# Shaping a nanobody against the MIB/HERC2 domain of MIB2

The target, the MIB/HERC2 domain of chicken E3 ubiquitin-protein ligase MIB2: MDLDPYASMQVGMRVVRGVDWKWGSQDSGEGNVGTVVEIGRTGSPTTPDKTVVVQWDQGNRTNYRTGFQGAYDLLLYDNA

The starting nanobody: EVQLVESGGGLVQPGGSLRLSCAASGFTFSSHIMSWVRQAPGKGLEWVATINEESDGTDYVDSVKGRFTISRDNAKKSLYLQMNSLRAEDTAVYYCAKAKYVYSTADYRGQGTLVTVSS

Computed backbone of the complex, before any changes:
Amino acid sequence: MDLDPYASMQVGMRVVRGVDWKWGSQDSGEGNVGTVVEIGRTGSPTTPDKTVVVQWDQGNRTNYRTGFQGAYDLLLYDNA
Amino acid sequence: EVQLVESGGGLVQPGGSLRLSCAASGFTFSSHIMSWVRQAPGKGLEWVATINEESDGTDYVDSVKGRFTISRDNAKKSLYLQMNSLRAEDTAVYYCAKAKYVYSTADYRGQGTLVTVSS
């Protein structure tokens, strides 16, 4: 059984920077929220498996790890 | 027109070092994240490393962590990859890429520079 809490991540989910964050101010600072806009998949040349694309409310958009190489850039902010 | 020109590849023995360079033109280099990707003979593209615009965020594929260092010089519009402790499995054509996303291999890239690690 896959116990990864990000195994069911879906487009539209809200996220904040996570425990393995190493991307400076791409989110415009700790506590800022983004929206998942794409789910990665095996064989994708732009967004591999165990990554997702996030659109930050402050404007930046790029992909982040949801288990890629065992690391987690994001936490779910799902009480919105 | 976007141009990326890689250089610095060559034949090196295992344990050796090479430094790859990439000269960029045709876009605002300092405003883009940059990546190295590689393609081993007969294999698909593999993401190797990414550096953000200000050099304060980097990441590497696990197989090269501790051995490779990505860097950039925004004034010279140049991207670099210092490769130490080279292994046979590092043999590949290495491409500089104008990355859309941190972990992407489909971005615009140059013609590549061949690195061969063999005794």

The site combines target strand residues Arg61 to Arg65 and Phe68 with two loops, Lys22 to Gln26 and Pro45 to Pro48. The binder's CDR2 faces the first loop, while its CDR3 meets the strand and the second loop. Numbering is sequential along each chain and follows no antibody scheme.

Every statement about binding rests on a prediction, and the structures too are computed rather than measured. Each design modifies the running best, initially the starting nanobody.

## The charged patch and the CDR3 loop

What happens with p.Asp59Tyr, given that the binder's aspartate lies against target Lys22 and Trp23 and forms salt bridges with Lys22 and Arg65? Predicted binding is far weaker, and the model cannot place the binder reliably. A bulky neutral ring probably cannot replace a carboxylate between two positive charges. Asp59 stays.

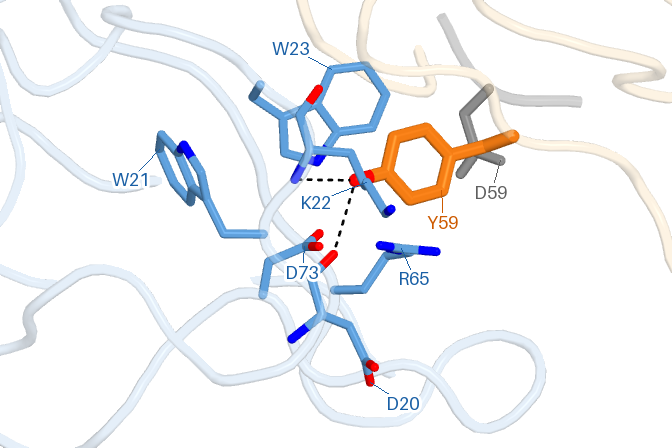
The p.Asp59Tyr substitution, with the old side chain gray, the new one orange, and target residues including Lys22, Trp23 and Arg65 blue. Dashes in these pictures mark polar contacts in a single prediction; the text follows the consensus of the predictions, so the two can differ.

How does p.Val102Ile + p.Thr105Val fare in CDR3? Val102 touches target Trp23 and makes backbone hydrogen bonds to Thr62 and Asn63; the binder's Thr105 bonds to the backbone of target Pro45. The pair is strongly favored by the calculation and becomes the running best. Ile102 adds packing against target Thr62 and Tyr64, while Val105 trades a side-chain hydrogen bond for packing on Pro45. Extra nonpolar contact with intact backbone bonds probably helps, though neither substitution is isolated.

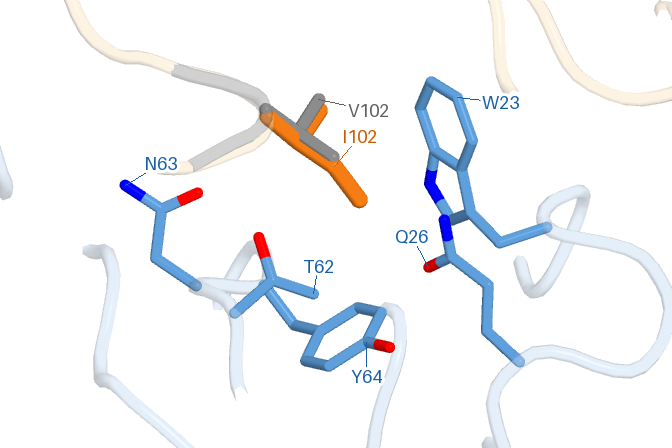
The p.Val102Ile substitution beside target Trp23, Thr62 and Tyr64.

What of p.Ser104Tyr, where the serine bonds to the backbone of target Pro45 and rests on Thr46? Predicted binding is reduced, so serine remains. Tyrosine still touches Thr46, but binder positions 104 to 106 all lose their hydrogen bonds to Pro45. The ring may pry the loops apart.

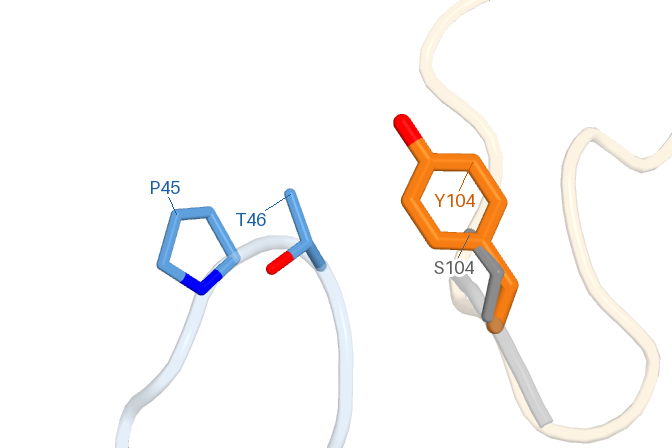
The p.Ser104Tyr substitution beside target Pro45 and Thr46.

Does p.Thr58Ser matter, when this CDR2 threonine bonds through its backbone to target Lys22? Predicted binding is essentially unchanged, and threonine is retained. Serine only grazes Lys22 and Trp23; new packing elsewhere may offset the lost bond.

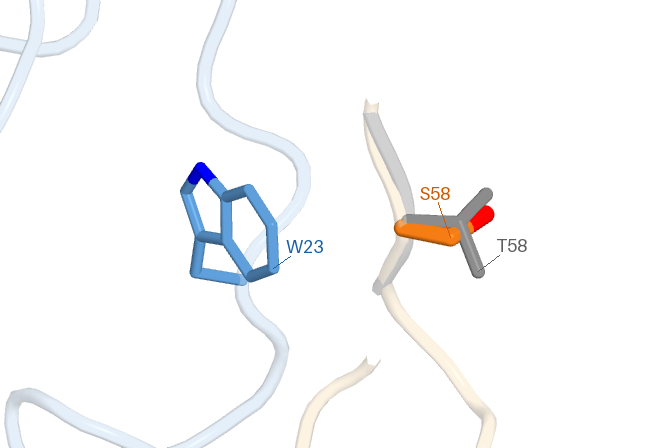
The p.Thr58Ser substitution near target Trp23.

And p.Val105Thr + p.Ala106Gly, at two residues that both pack against target Pro45 and bond to its backbone? The calculation has no real preference, so the running best stands. The packing disappears while the backbone bonds persist, and threonine adds a hydrogen bond. Here the main chain seems to matter more than the side chains.

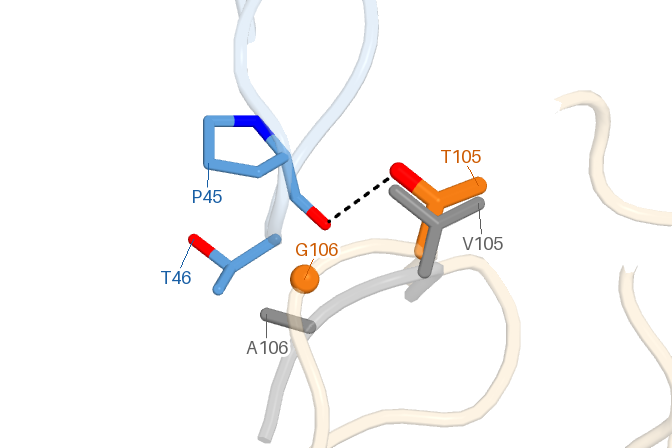
The p.Val105Thr + p.Ala106Gly pair beside target Pro45 and Thr46.

## Along the target strand

What follows from p.Thr58Val + p.Ile102Trp? Thr58 bonds to target Lys22, and the binder's Ile102 nestles against target Trp23, Thr62 and Tyr64. This design is much less likely to bind, by the model, and is dropped. Val58 scarcely reaches Lys22. Trp102 keeps Trp23 but loses Thr62 and Tyr64, and binder Asp59 loses its bridge to target Arg65. The indole may be too large, though either substitution could contribute.

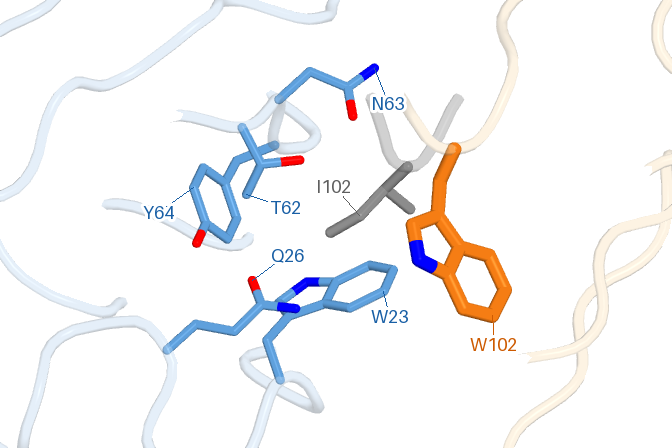
The p.Ile102Trp substitution among target Trp23, Thr62 and Tyr64.

How about p.Asp59Glu + p.Lys100Gln, where the aspartate bridges target Lys22 and Arg65 and the CDR3 lysine just brushes Thr46? The pair is computed to be unfavorable and is set aside. Yet Glu59 keeps both salt bridges, and Gln100 gains hydrogen bonds to target Arg61 and Thr62. Binder Thr58 and Tyr101 lose contact with target Lys22 and Arg61, respectively, but the contacts give no clear explanation.

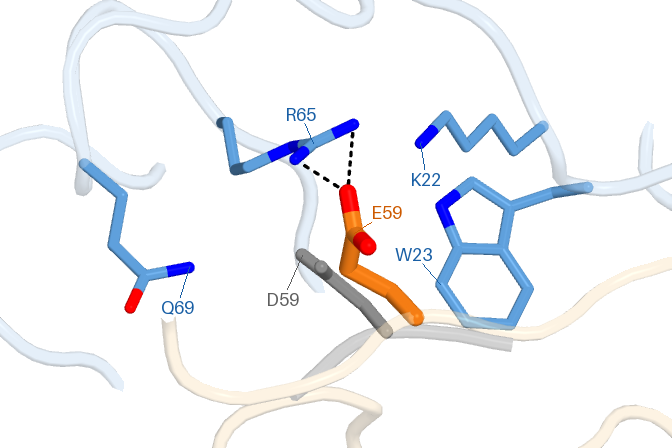
The p.Asp59Glu substitution near target Lys22, Trp23 and Arg65.

What does p.Glu53Gln + p.Tyr101Asn do? The CDR2 glutamate bonds to target Gln26, and the CDR3 tyrosine spreads across target Thr46, Val53 and Arg61 to Asn63. Predicted binding is stronger, making this the running best. Gln53 keeps the Gln26 bond. Asn101 touches target Asn63 and bonds to Thr47 and the Thr46 backbone. A compact amide may suit these polar surroundings, although removing the charge at binder position 53 could also help.

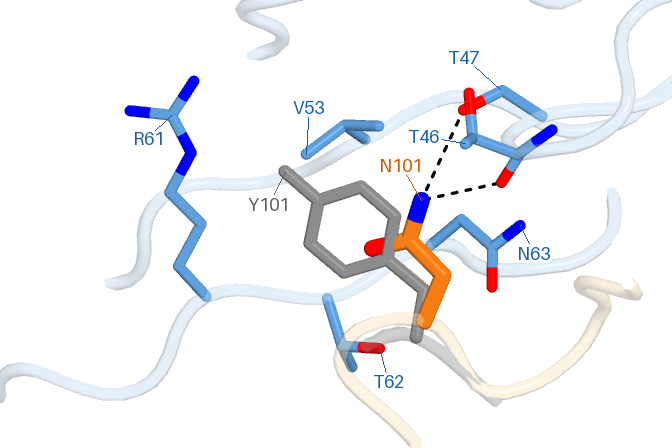
The p.Tyr101Asn substitution among target Thr46, Thr47 and Asn63.

What about p.Lys100Gln alone, now that the lysine's backbone bonds to target Thr62? Predicted binding is weaker, and lysine stays. Glutamine preserves that bond, but binder Asp59 loses its salt bridge to target Lys22. The effect may be indirect, since the local contacts do not explain it.

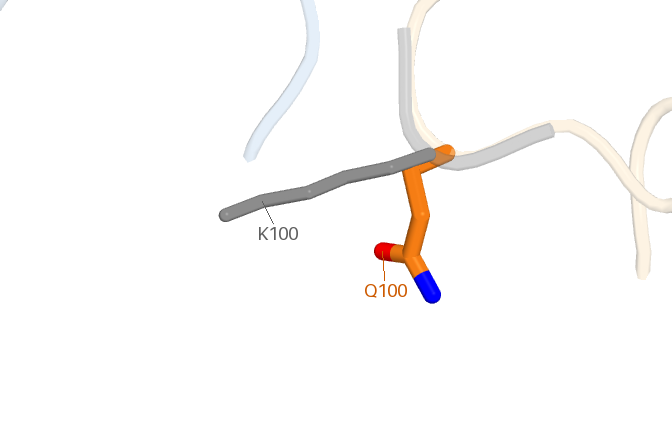
The p.Lys100Gln substitution, with no target residue close enough to draw.

Where does p.Gly57Tyr + p.Tyr103Asp lead? The CDR2 glycine skims target Lys22 and Trp23. Binder Tyr103 lies against target Pro48, Thr51, Asn63, Arg65 and Phe68, with hydrogen bonds to Asn63 and Arg65. The design is heavily disfavored by the calculation and is discarded. The binder sits differently, with Tyr57 finding no stable contact and Asp103 only glancing ones. Losing the aromatic ring at 103 is a plausible cause, but so is replacing the glycine.

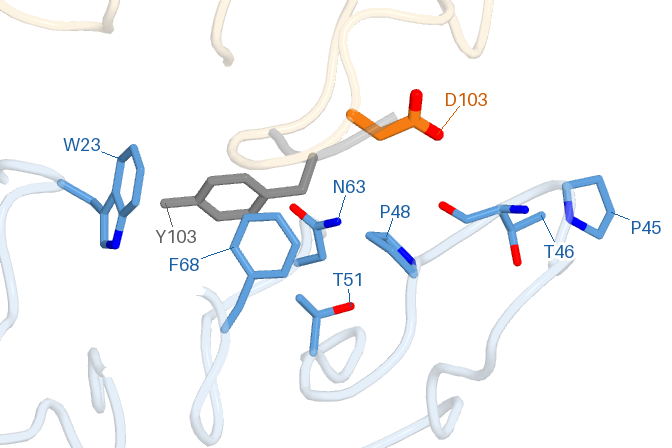
The p.Tyr103Asp substitution near target Pro48, Thr51, Asn63 and Phe68.

## Around target Trp23 and Thr46

How does the model treat p.Asn52Ser + p.Ile102Trp? Both old residues touch target Trp23, and the isoleucine also reaches Thr62 and Tyr64. Predicted binding is greatly reduced, and neither is adopted. Ser52 moves to target Gln26, while Trp102 loses Tyr64 and the backbone bond to Thr62. Both designs with Trp102 break the bridge from binder Asp59 to target Arg65, suggesting that this bulk displaces the binder.

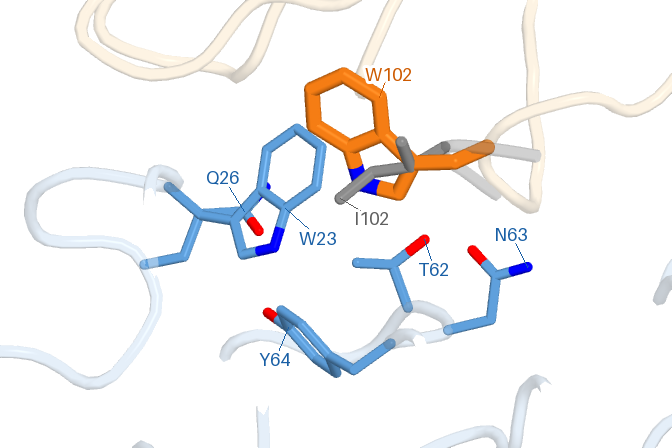
The p.Ile102Trp substitution beside target Trp23, Asn63 and Tyr64.

What comes of p.Asn101Tyr + p.Ala106Gly, where the asparagine bonds to target Thr46 and Thr47 and the alanine rests on Pro45? The combination is computed to be unfavorable and is not kept. Tyrosine regains its broad packing without the amide's hydrogen bonds, and glycine keeps only its backbone bond. Binder Lys100 and Ser104 also lose hydrogen bonds, so a thinner polar network may be responsible.

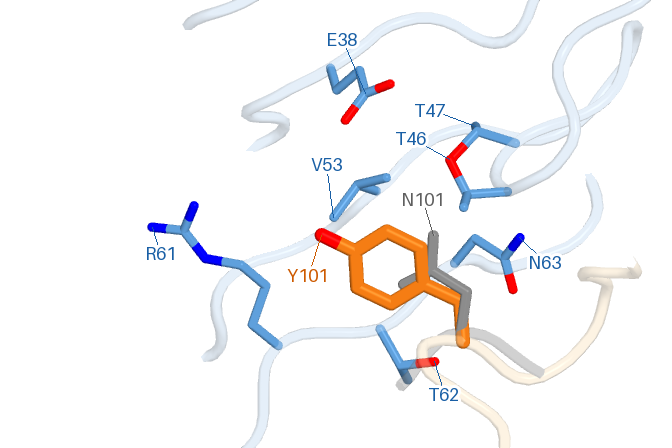
The p.Asn101Tyr substitution among target Thr46, Thr47 and Arg61.

Does moving a branch point with p.Ile102Leu alter the fit against target Trp23, Thr62 and Tyr64? Predicted binding is slightly improved, and leucine enters the running best. It packs against the same residues but gives up the backbone bond to Thr62, while binder Asn52 gains bonds to target Trp23 and Gln26. With gains and losses elsewhere too, a small repositioning seems likely.

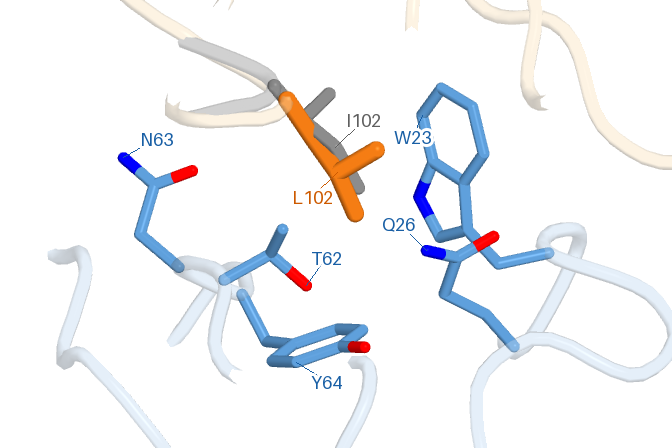
The p.Ile102Leu substitution among target Trp23, Thr62 and Tyr64.

And p.Asn52Leu + p.Ala106Gly? The asparagine packs against target Trp23 and bonds to its backbone and to Gln26; the alanine touches Pro45. This design is slightly more likely to bind, by the model, and becomes the running best. Leu52 lies against target Trp23 and Gln26, and Gly106 retains the backbone bond to Pro45. Nonpolar contact with the indole may repay the lost hydrogen bonds, though leucine is not tested alone.

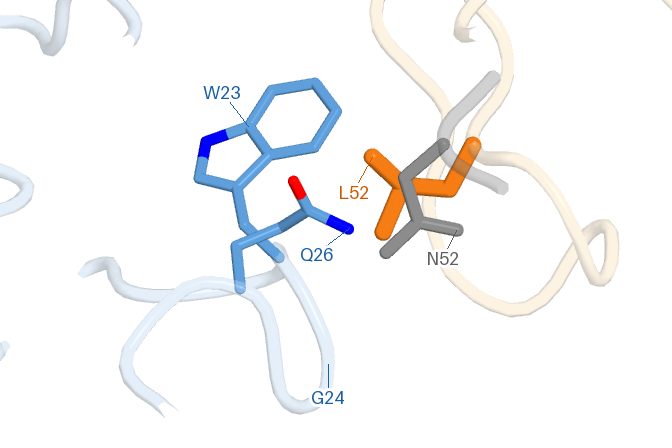
The p.Asn52Leu substitution beside target Trp23, Gly24 and Gln26.

What changes with p.Leu52Gln + p.Val105Ser, replacing side chains that cover target Trp23 and Gln26 in one loop and Pro45 in the other? Predicted binding is weaker, so both old residues stay. Gln52 keeps the packing and adds hydrogen bonds, but binder Gln53 loses its bond to target Gln26, and Ser105 no longer packs against Pro45. The new polar bonds may not repay the cost of shedding water.

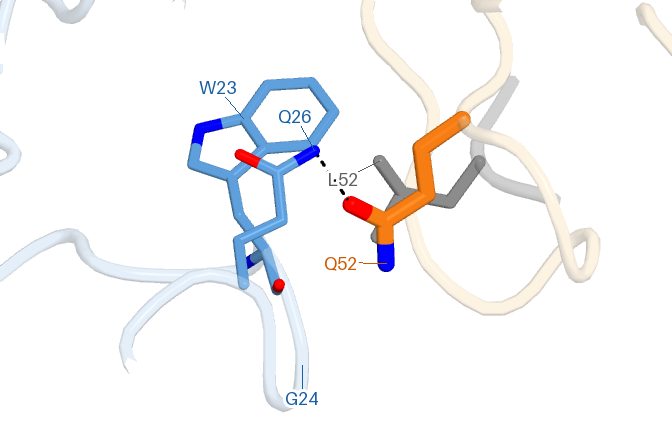
The p.Leu52Gln substitution beside target Trp23, Gly24 and Gln26.

## The center of CDR3

How does p.Asn101Tyr + p.Leu102Ile compare? The asparagine now bonds to the backbones of target Thr46 and Asn63, and the leucine touches Trp23 and Tyr64. Predicted binding is about the same, leaving the running best in place. Tyr101 exchanges those bonds for broad packing, and Ile102 adds packing and a backbone bond at target Thr62. Gains and losses may cancel.

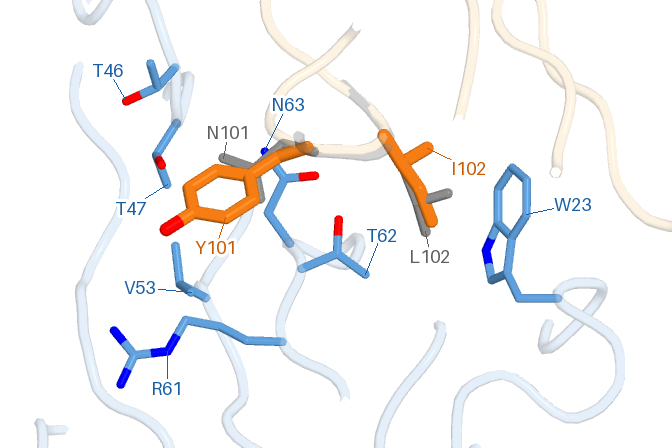
The p.Asn101Tyr + p.Leu102Ile pair near target Trp23, Thr46 and Thr62.

What, then, of p.Asn101Tyr by itself, replacing that same amide bonded to target Thr46 and Asn63? It is disfavored by the calculation, and asparagine stays. The ring again spans target Thr46, Val53 and Arg61 to Asn63, which seems worth less than the hydrogen bonds. Ile102 apparently offsets this in the previous design. The contacts do not show why, since Leu102 also regains target Thr62 here.

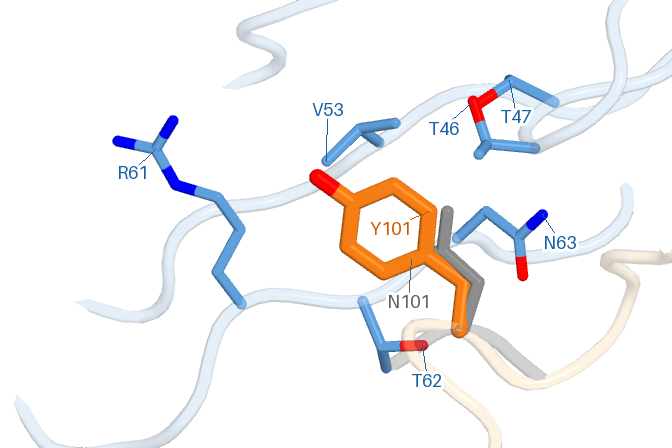
The p.Asn101Tyr substitution among target Thr46, Val53 and Asn63.

What results from p.Gly57Tyr + p.Tyr103Leu? The glycine hardly meets target Lys22 and Trp23, while the tyrosine contacts Trp23, Pro48, Thr51, Asn63, Arg65 and Phe68. Predicted binding is far weaker, no dependable arrangement emerges, and the pair is dropped. Leucine lacks the ring and hydroxyl that probably suit this spot. However, both replacements of Tyr103 come with Tyr57, so the causes cannot be separated.

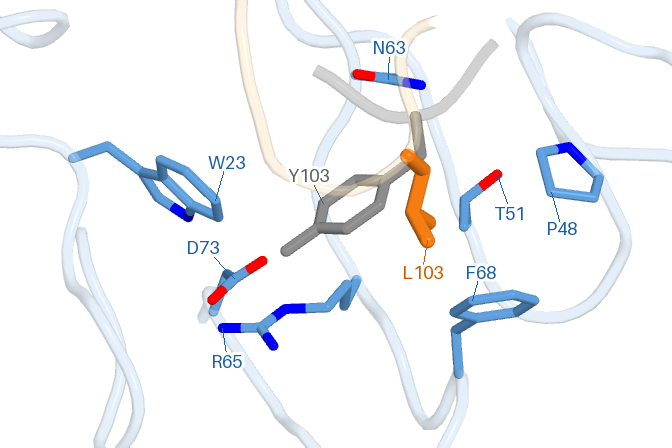
The p.Tyr103Leu substitution near target Pro48, Asn63, Arg65 and Phe68.

## The whole interface

The best design overall: EVQLVESGGGLVQPGGSLRLSCAASGFTFSSHIMSWVRQAPGKGLEWVATILQESDGTDYVDSVKGRFTISRDNAKKSLYLQMNSLRAEDTAVYYCAKAKNLYSVGDYRGQGTLVTVSS

It carries p.Asn52Leu + p.Glu53Gln + p.Tyr101Asn + p.Val102Leu + p.Thr105Val + p.Ala106Gly. Its predicted binding is far stronger than that of the starting nanobody, and its interface is modelled with confidence.

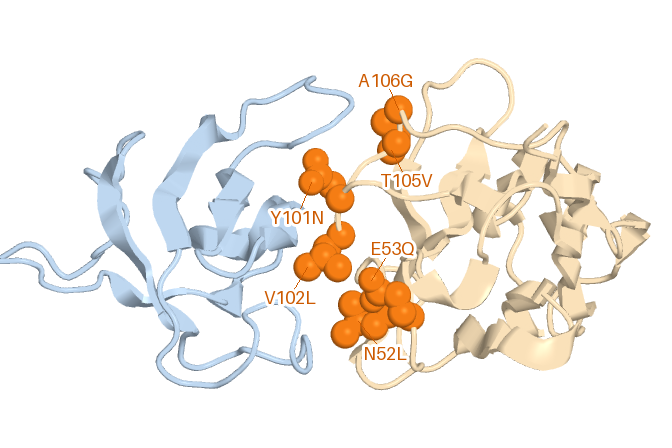
The final complex, with the target pale blue, the binder pale orange, and side chains that differ from the start as orange spheres.

What does this target want from a binder? The predictions favor an interface carried by binder positions 101 to 103 and Asp59. Aspartate pairs with target Lys22 and Arg65, and Tyr103 appears to anchor CDR3 between target Pro48 and Phe68. At binder position 102 they favor leucine or isoleucine against target Trp23 and Tyr64. At 101 they favor a hydrogen-bonding asparagine beside Leu102, although tyrosine with Ile102 does about as well.

Around this core, the favored binder keeps Lys100, a small residue at 104, and backbone bonds from 105 and 106 to target Pro45. Nonpolar Leu52 and neutral Gln53 belong to favored designs, with their separate contributions unknown.

The predictions argue against tyrosine at 59 or 104. From paired substitutions only, they also argue against tryptophan at 102 and against replacing Tyr103 while enlarging Gly57.